# Point mutations in a helical minibinder against Arabidopsis EXL6

Target, protein EXORDIUM-like 6 (EXL6) from Arabidopsis thaliana: REPPSQIPNGTLDLSLLWYGQFTPTQKERVHDFIESLNFDAKEGLDPKVSAWWKVVESYQERFEVKDIYRQKKSNRTVAPRIKVKVVRSYVDEKMKYGKELTMGNGEKLVETAIGNMSKVVPVVLLSAQVRAHGVGFCDGTCQHNALAKIKGQKEPRRYIMVSNPEVECPGECAWPFHTADKGPRGMTYQPASGEVGADALVIQLATGLADLATNPDLTKSLFKSETTPYNDDVKKNHESSSMYIVDPATKCTRVFGSGAFPGFTGRIRVDPITGGAFNSHGINHLKFLIPSIWDPKTKSCWTPM

Starting minibinder, 96 residues: SPEELRLYQLREMILFLEMMIMKLEELVREAEELGDPELIKFAEKILEFLERRIKELEEALKKLGVDPEVEEAKEKLEELKKRIEELRKKLEELKE

Predicted complex (target, then binder):
Amino acid sequence: REPPSQIPNGTLDLSLLWYGQFTPTQKERVHDFIESLNFDAKEGLDPKVSAWWKVVESYQERFEVKDIYRQKKSNRTVAPRIKVKVVRSYVDEKMKYGKELTMGNGEKLVETAIGNMSKVVPVVLLSAQVRAHGVGFCDGTCQHNALAKIKGQKEPRRYIMVSNPEVECPGECAWPFHTADKGPRGMTYQPASGEVGADALVIQLATGLADLATNPDLTKSLFKSETTPYNDDVKKNHESSSMYIVDPATKCTRVFGSGAFPGFTGRIRVDPITGGAFNSHGINHLKFLIPSIWDPKTKSCWTPM
Amino acid sequence: SPEELRLYQLREMILFLEMMIMKLEELVREAEELGDPELIKFAEKILEFLERRIKELEEALKKLGVDPEVEEAKEKLEELKKRIEELRKKLEELKE
């Protein structure tokens, strides 16, 4: 029907809850990435993180397609900007519910991140010391988009829970900064920040934010868990070619540049000073490696290159 | 200047290509030692990607003006092209 109440007036207000211990680099990278979503100054280097975010914003356009997501082949409208802000950052280094997090305790963390704020999107970030159970982490998922019914509110609240990509299942959730656990071993690279746990966290947060913003109602998605367009399952039959729509970032899982295939990121760049791998630029000339997102206008995964 | 920025970005791509070639050389040695046909198929797909990227980078460098740094980049690409040709030969032998 319409955008969720959690993105009013083109603003996405995030409440971050850092559960466990994180390095300063992890915190800085996340905040810098979020700020980079809003950064589109002409002086900035291309391709920009904000250019990626504009593909996300384009999903606000009304679409006339047989697919379950909204897009119009012949129509062009000005998609409203979605300004992303961190309005609260709460740190629970003591891990109130311990290192083995149940689904129920995870939902209590979501409620804590919401507090009394009626229009915030809670983002729960789990540190390396934490194991989350019942969410599907390490079983095809590295971030969890879900709805929580909050007492006294008419609409359910979207939230994002981000796994610990460095420790829990690094071959799945920290690739390409860690050797893959299954399938082709893949090519690995150095993180631009110098910390696997920081740059992989940005990848998973980016996926979660994009999927939240493009499918805010969750009722618009009729997808099955098809992961990326380079997946052999996508090639199986006429159903794969047209029928299944997954969330736009999840559809492009493990695609970072043109020419990607299982175990290979596609075309990216390497910073000659740091040796770090990247495909986009943010604020302060920072370099990021961000996942692709399905672009409904081109019917392909949007890649910076 | 825009041309200086373009050359800088091409250098970032060339460095990526060199890194990929080095990793592919290791992967091909591993595939030969293990006799693993899945690694051979994976290596061949990466090689095809690299072959296309070298052609694209050569064309991009030709559009830049005369400059010692541009010539240095062209020489680097020729070196990488030879390493790719050697990898192609090796992979064709392994496929038998």

The site on EXL6 consists mostly of loops. It presents nonpolar and aromatic side chains, including Pro184, Met187, Tyr189, Phe261, Phe264 and the strand residue Val270, alongside the positively charged Arg185, Arg267 and Arg269. The binder meets this surface with its first two helices. All structures and binding effects described here are computed predictions, not experimental findings.

## 1. Glutamine 9 to aspartate and phenylalanine 42 to histidine

Binder Gln9, in helix 1, hydrogen-bonds to the backbone of target Asp46 and rests against Arg269. Binder Phe42, in helix 2, contacts target Pro184, Met187, Phe261 and Gly263. The double variant is predicted to lose much of the starting affinity, and the starting design remains the current lead. No reliable binding arrangement emerges. Placing a polar ring in a nonpolar patch may be costly, but the two mutations cannot be judged separately.

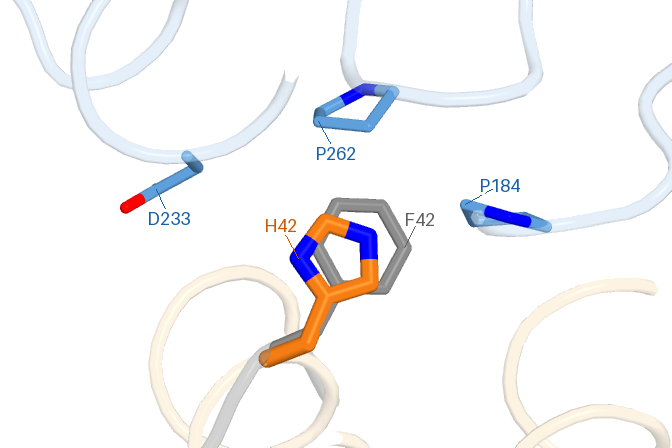
Phenylalanine 42 to histidine near target Pro184, Asp233 and Pro262, with the previous binder overlaid on the new pose (old side chain gray, new orange, target residues blue). Dashes in these pictures mark polar contacts in a single prediction; the description keeps to bonds found in a majority of the models.

## 2. Glutamine 9 to tyrosine and lysine 45 to tryptophan

Binder Gln9 contacts target Asp46 and Arg269, while Lys45, in helix 2, leans on target Phe261. Mutating both yields a binder predicted to grip the target more firmly, and it becomes the current lead.

The binder adopts a different pose. Its Trp45 lies against target Met187, Tyr189, Gln190, Val270 and Gly275, whereas its Tyr9 only grazes target Arg185. The broad indole plausibly suits this largely nonpolar surface, although neither mutation is tested alone.

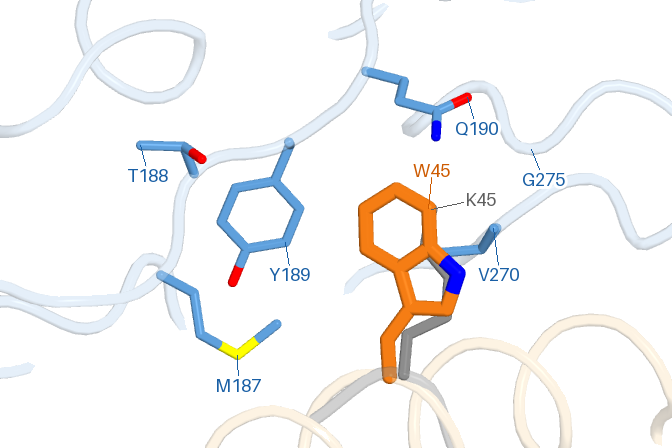
Lysine 45 to tryptophan among target Met187, Tyr189, Gln190, Val270 and Gly275, with the previous binder overlaid on the new pose.

## 3. Glutamate 30 to asparagine

In the current lead's pose, Glu30 of helix 1 rests against target Arg267 and forms a salt bridge with it. With asparagine here, the binder is expected to bind far less avidly, so glutamate stays. The complex cannot be modelled with confidence. A shorter, neutral side chain presumably forfeits an important charge pairing.

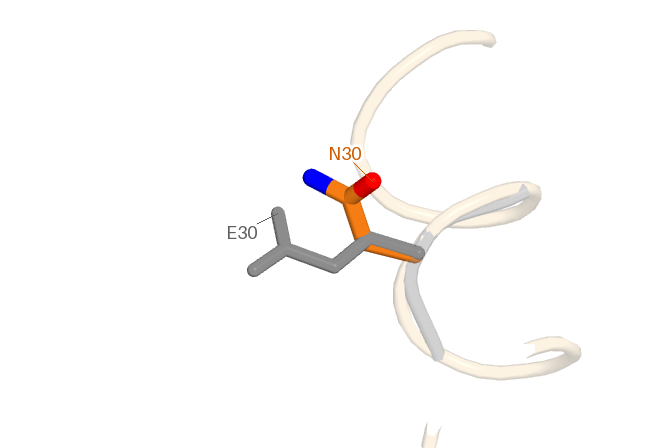
Glutamate 30 to asparagine, with the previous binder overlaid on the new pose and no target residue near enough to draw.

## 4. Lysine 23 to tyrosine

Binder Lys23, in helix 1, lies along target Gly259, Phe261 and Phe264. Where tyrosine replaces it, predicted affinity is roughly preserved, and the current lead stands.

Binder Tyr23 contacts target Phe264 and Arg267 and hydrogen-bonds to the latter's backbone. Other contacts shift: binder Trp45, for example, gains target Thr188 but loses Gln190 and Gly275. The gains and losses may cancel.

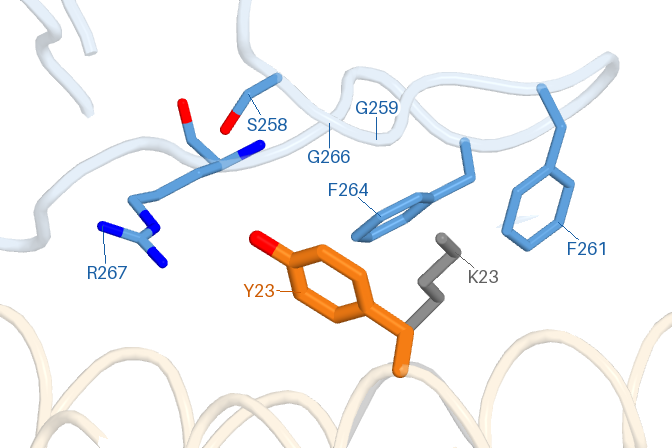
Lysine 23 to tyrosine beside target Gly259, Phe261, Phe264 and Arg267.

## 5. Lysine 23 to leucine

This candidate replaces the same lysine, next to target Gly259, Phe261 and Phe264, with a branched aliphatic residue. The mutation severely compromises predicted affinity and is not kept. No dependable pose is found, so contacts cannot explain the loss, but hydrophobicity alone appears insufficient here.

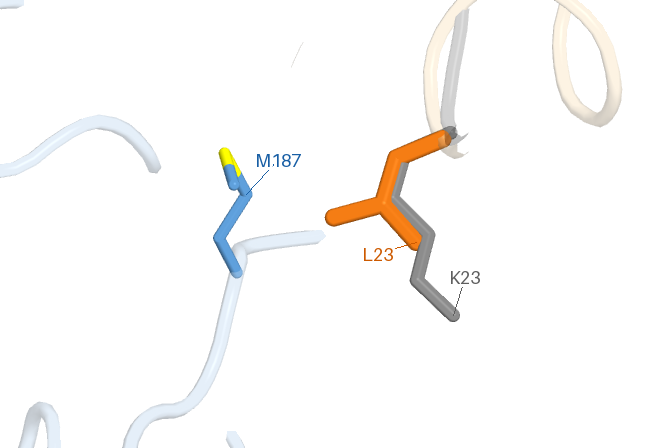
Lysine 23 to leucine near target Met187, with the previous binder overlaid on the new pose.

## 6. Lysine 23 to phenylalanine

A plain aromatic ring now takes the lysine's place by target Gly259, Phe261 and Phe264. The variant is predicted to gain affinity and becomes the current lead.

Binder Phe23 sits against target Gly259, Phe264, Gly266 and Arg267. A flat ring probably fits this glycine-rich loop better than leucine does, while removing a positive charge near the arginine. Tyrosine's hydroxyl may require adjustments that offset the same benefit.

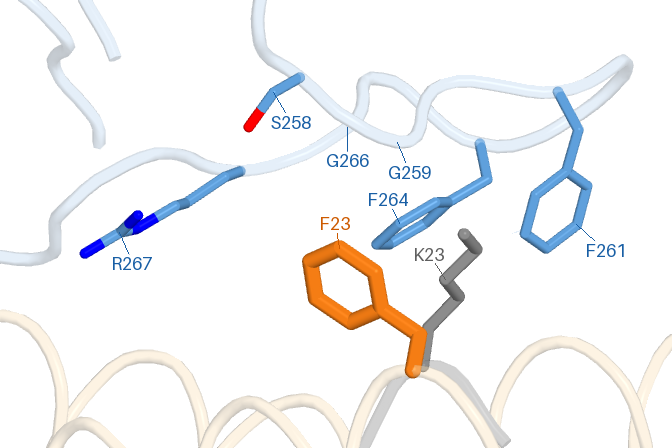
Lysine 23 to phenylalanine beside target Gly259, Phe264, Gly266 and Arg267.

## 7. Methionine 13 to glutamate

Binder Met13, in helix 1, touches target Pro184. Glutamate yields a binder modelled to grip about as firmly as the current lead, which is retained. The pose changes, and binder Glu13 forms salt bridges with target Arg267 and Arg269. These pairings belong to a rearranged interface and apparently bring no net advantage.

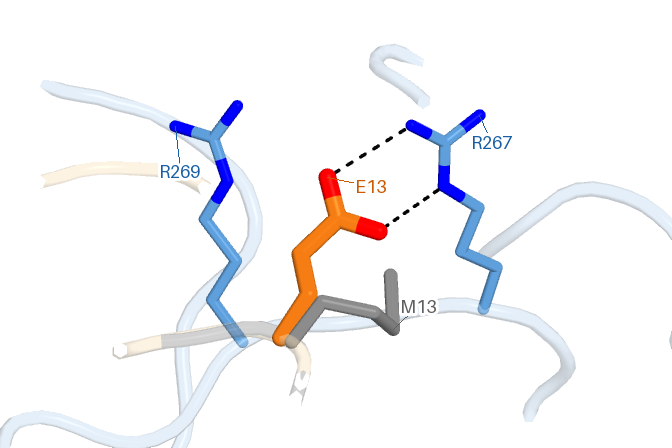
Methionine 13 to glutamate near target Arg267 and Arg269, with the previous binder overlaid on the new pose.

## 8. Methionine 13 to phenylalanine

Here the methionine on target Pro184 gives way to a ring. With phenylalanine, the binder is expected to bind much as before, and methionine stays. Binder Phe13 reaches both Pro184 and Arg185 of the target. However, binder Glu38 leaves target Pro272, and binder Arg53 loses its hydrogen bond to target Arg185, perhaps offsetting the added packing.

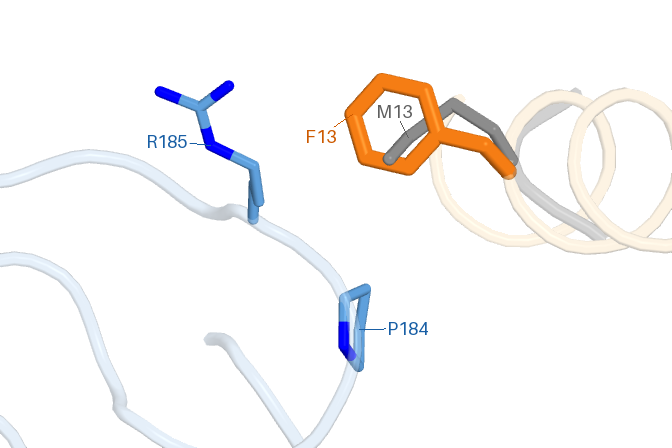
Methionine 13 to phenylalanine beside target Pro184 and Arg185.

## 9. Methionine 13 to leucine

The side chain facing target Pro184 remains nonpolar but becomes shorter and branched. Where this mutation is made, computed affinity slips, and the current lead is unchanged.

Binder Leu13 only brushes target Pro184 and Arg185. The binder's Phe16, Phe23 and Glu38 also lose contact with target Gly186, Gly266 and Pro272, respectively. Leucine may lack the reach of methionine or phenylalanine.

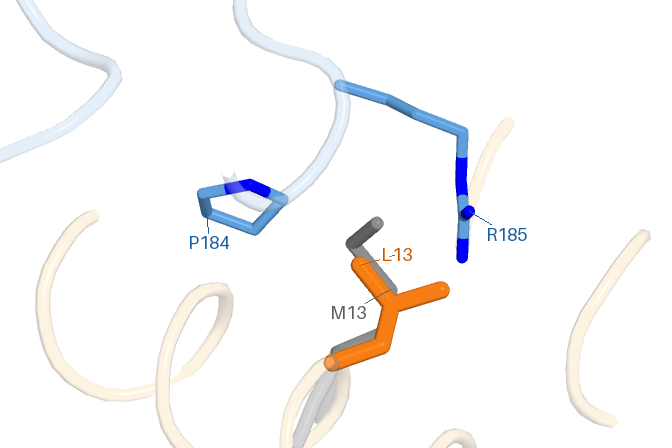
Methionine 13 to leucine beside target Pro184 and Arg185.

## 10. Glutamate 38 to threonine

Binder Glu38, in helix 2, forms salt bridges with target Arg269 and Lys287. It also contacts target Val270, Pro272 and Phe278, and its backbone hydrogen-bonds to that of Val270. The threonine mutation slightly boosts predicted affinity and is carried forward.

Binder Thr38 keeps the backbone bond and the packing against target Arg269, Val270 and Phe278, while a hydrogen bond to Arg269 replaces the salt bridges. A compact polar residue may fit more comfortably against this strand.

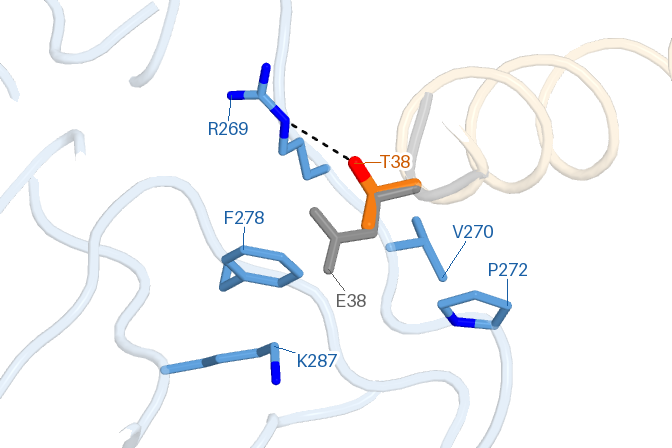
Glutamate 38 to threonine among target Arg269, Val270, Pro272, Phe278 and Lys287.

## 11. Arginine 53 to glutamine

Binder Arg53, in helix 2, hydrogen-bonds to the backbone of target Arg185, bringing two positive charges close together. The glutamine variant is predicted to keep about the same affinity and is not adopted. Binder Gln53 makes no lasting target contact, while binder Glu26 gains a salt bridge to target Arg267. Better electrostatics may balance the lost hydrogen bond and some lost helix 1 packing.

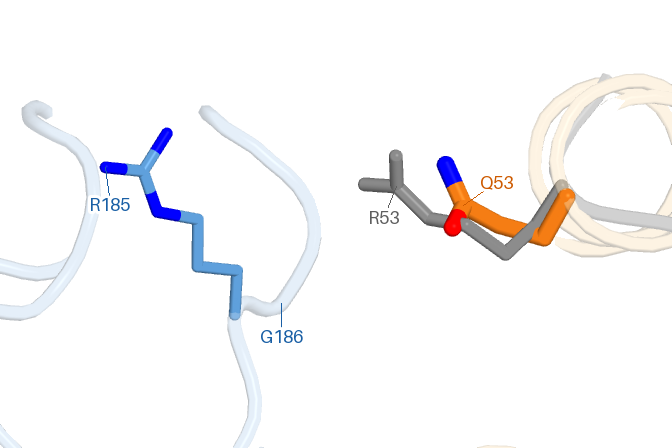
Arginine 53 to glutamine near target Arg185 and Gly186.

## 12. Isoleucine 46 to phenylalanine

Binder Ile46, in helix 2, nestles against target Met187 and Phe264. Phenylalanine yields a binder predicted to grip far less firmly, so isoleucine stays.

The ring touches the same partners, but despite added contacts along helix 2, binder Phe16 loses target Pro184, Gly186 and Phe261. The extra bulk likely disrupts neighbouring packing.

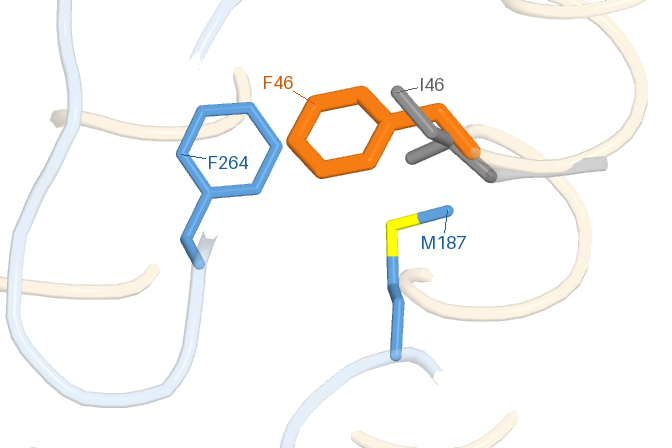
Isoleucine 46 to phenylalanine beside target Met187 and Phe264.

## 13. Leucine 15 to tyrosine and arginine 53 to leucine

Binder Leu15, in helix 1, has no persistent target contact, while binder Arg53 bonds to the backbone of target Arg185. With both mutations, the model suggests, the binder may well bind less avidly, and neither is kept.

Neither new side chain engages the target steadily. The binder's Phe16, Met20 and Trp45 lose target Gly186, Met187 and Gly275, respectively. The effect seems indirect and cannot be assigned to either mutation.

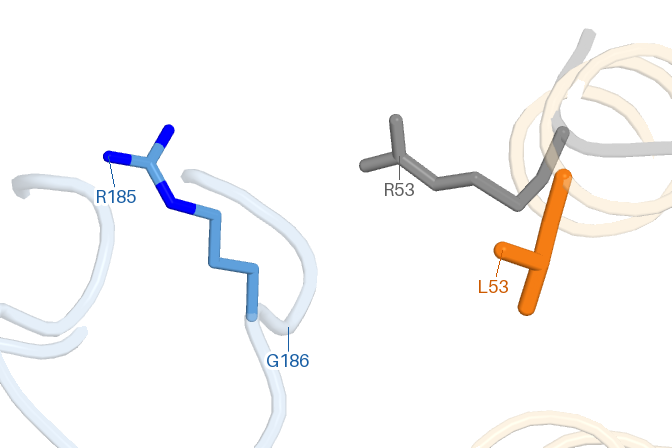
Arginine 53 to leucine near target Arg185 and Gly186.

## 14. Aspartate 36 to tryptophan and arginine 53 to aspartate

Binder Asp36, in the loop joining the first two helices, forms a salt bridge with target Arg269, and binder Arg53 contacts target Arg185. Where both are mutated, predicted affinity falls, and the current lead stands.

In an altered pose, binder Asp53 pairs with target Arg267, while binder Trp36 finds no stable partner on the target. Losing the loop's salt bridge may contribute, although this candidate does not isolate it.

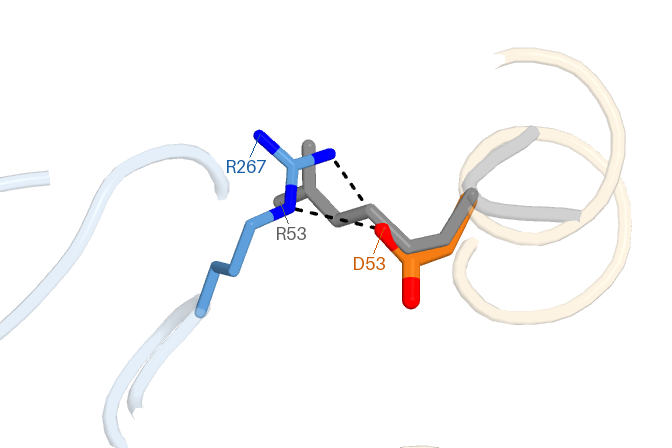
Arginine 53 to aspartate near target Arg267, with the previous binder overlaid on the new pose.

## The final design and what the predictions favor

The best design overall is candidate 10: SPEELRLYYLREMILFLEMMIMFLEELVREAEELGDPTLIKFAEWILEFLERRIKELEEALKKLGVDPEVEEAKEKLEELKKRIEELRKKLEELKE

It combines glutamine 9 to tyrosine, lysine 23 to phenylalanine, glutamate 38 to threonine and lysine 45 to tryptophan. Its interface is confidently modelled, and its predicted binding is far better than that of the starting design.

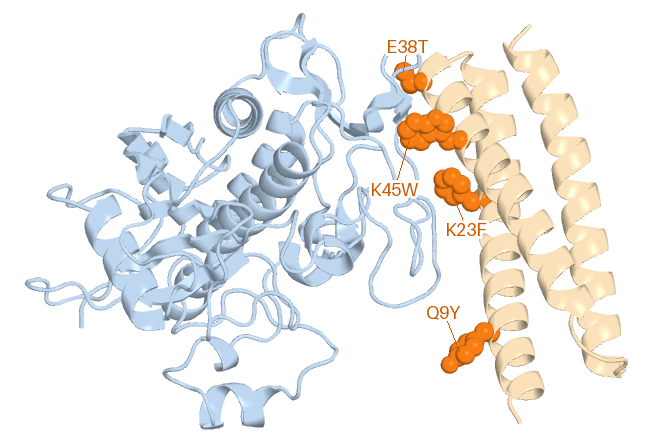
The final complex, with the target pale blue, the binder pale orange and the mutated side chains as orange spheres.

The predictions favor a nonpolar binder face over target Met187, Phe261 and Phe264, built from the binder's Phe16, Met19, Met20, Phe23, Phe42, Trp45, Ile46 and Phe49. Position 23 does best with an unsubstituted aromatic ring, position 46 with isoleucine rather than a bulkier ring, and position 13, in this pose, with enough reach to meet target Pro184. Tryptophan at 45 covers a broad patch, though its benefit is seen only together with tyrosine at 9.

Around this face, the predictions favor acidic residues at binder positions 30 and, less certainly, 36, opposite target Arg267 and Arg269. They slightly prefer a small hydrogen-bonding residue at 38 and tolerate arginine or glutamine at 53. They disfavor leucine at 13 or 23, asparagine at 30 and phenylalanine at 46, and they give little reward to new contacts made at the expense of existing packing.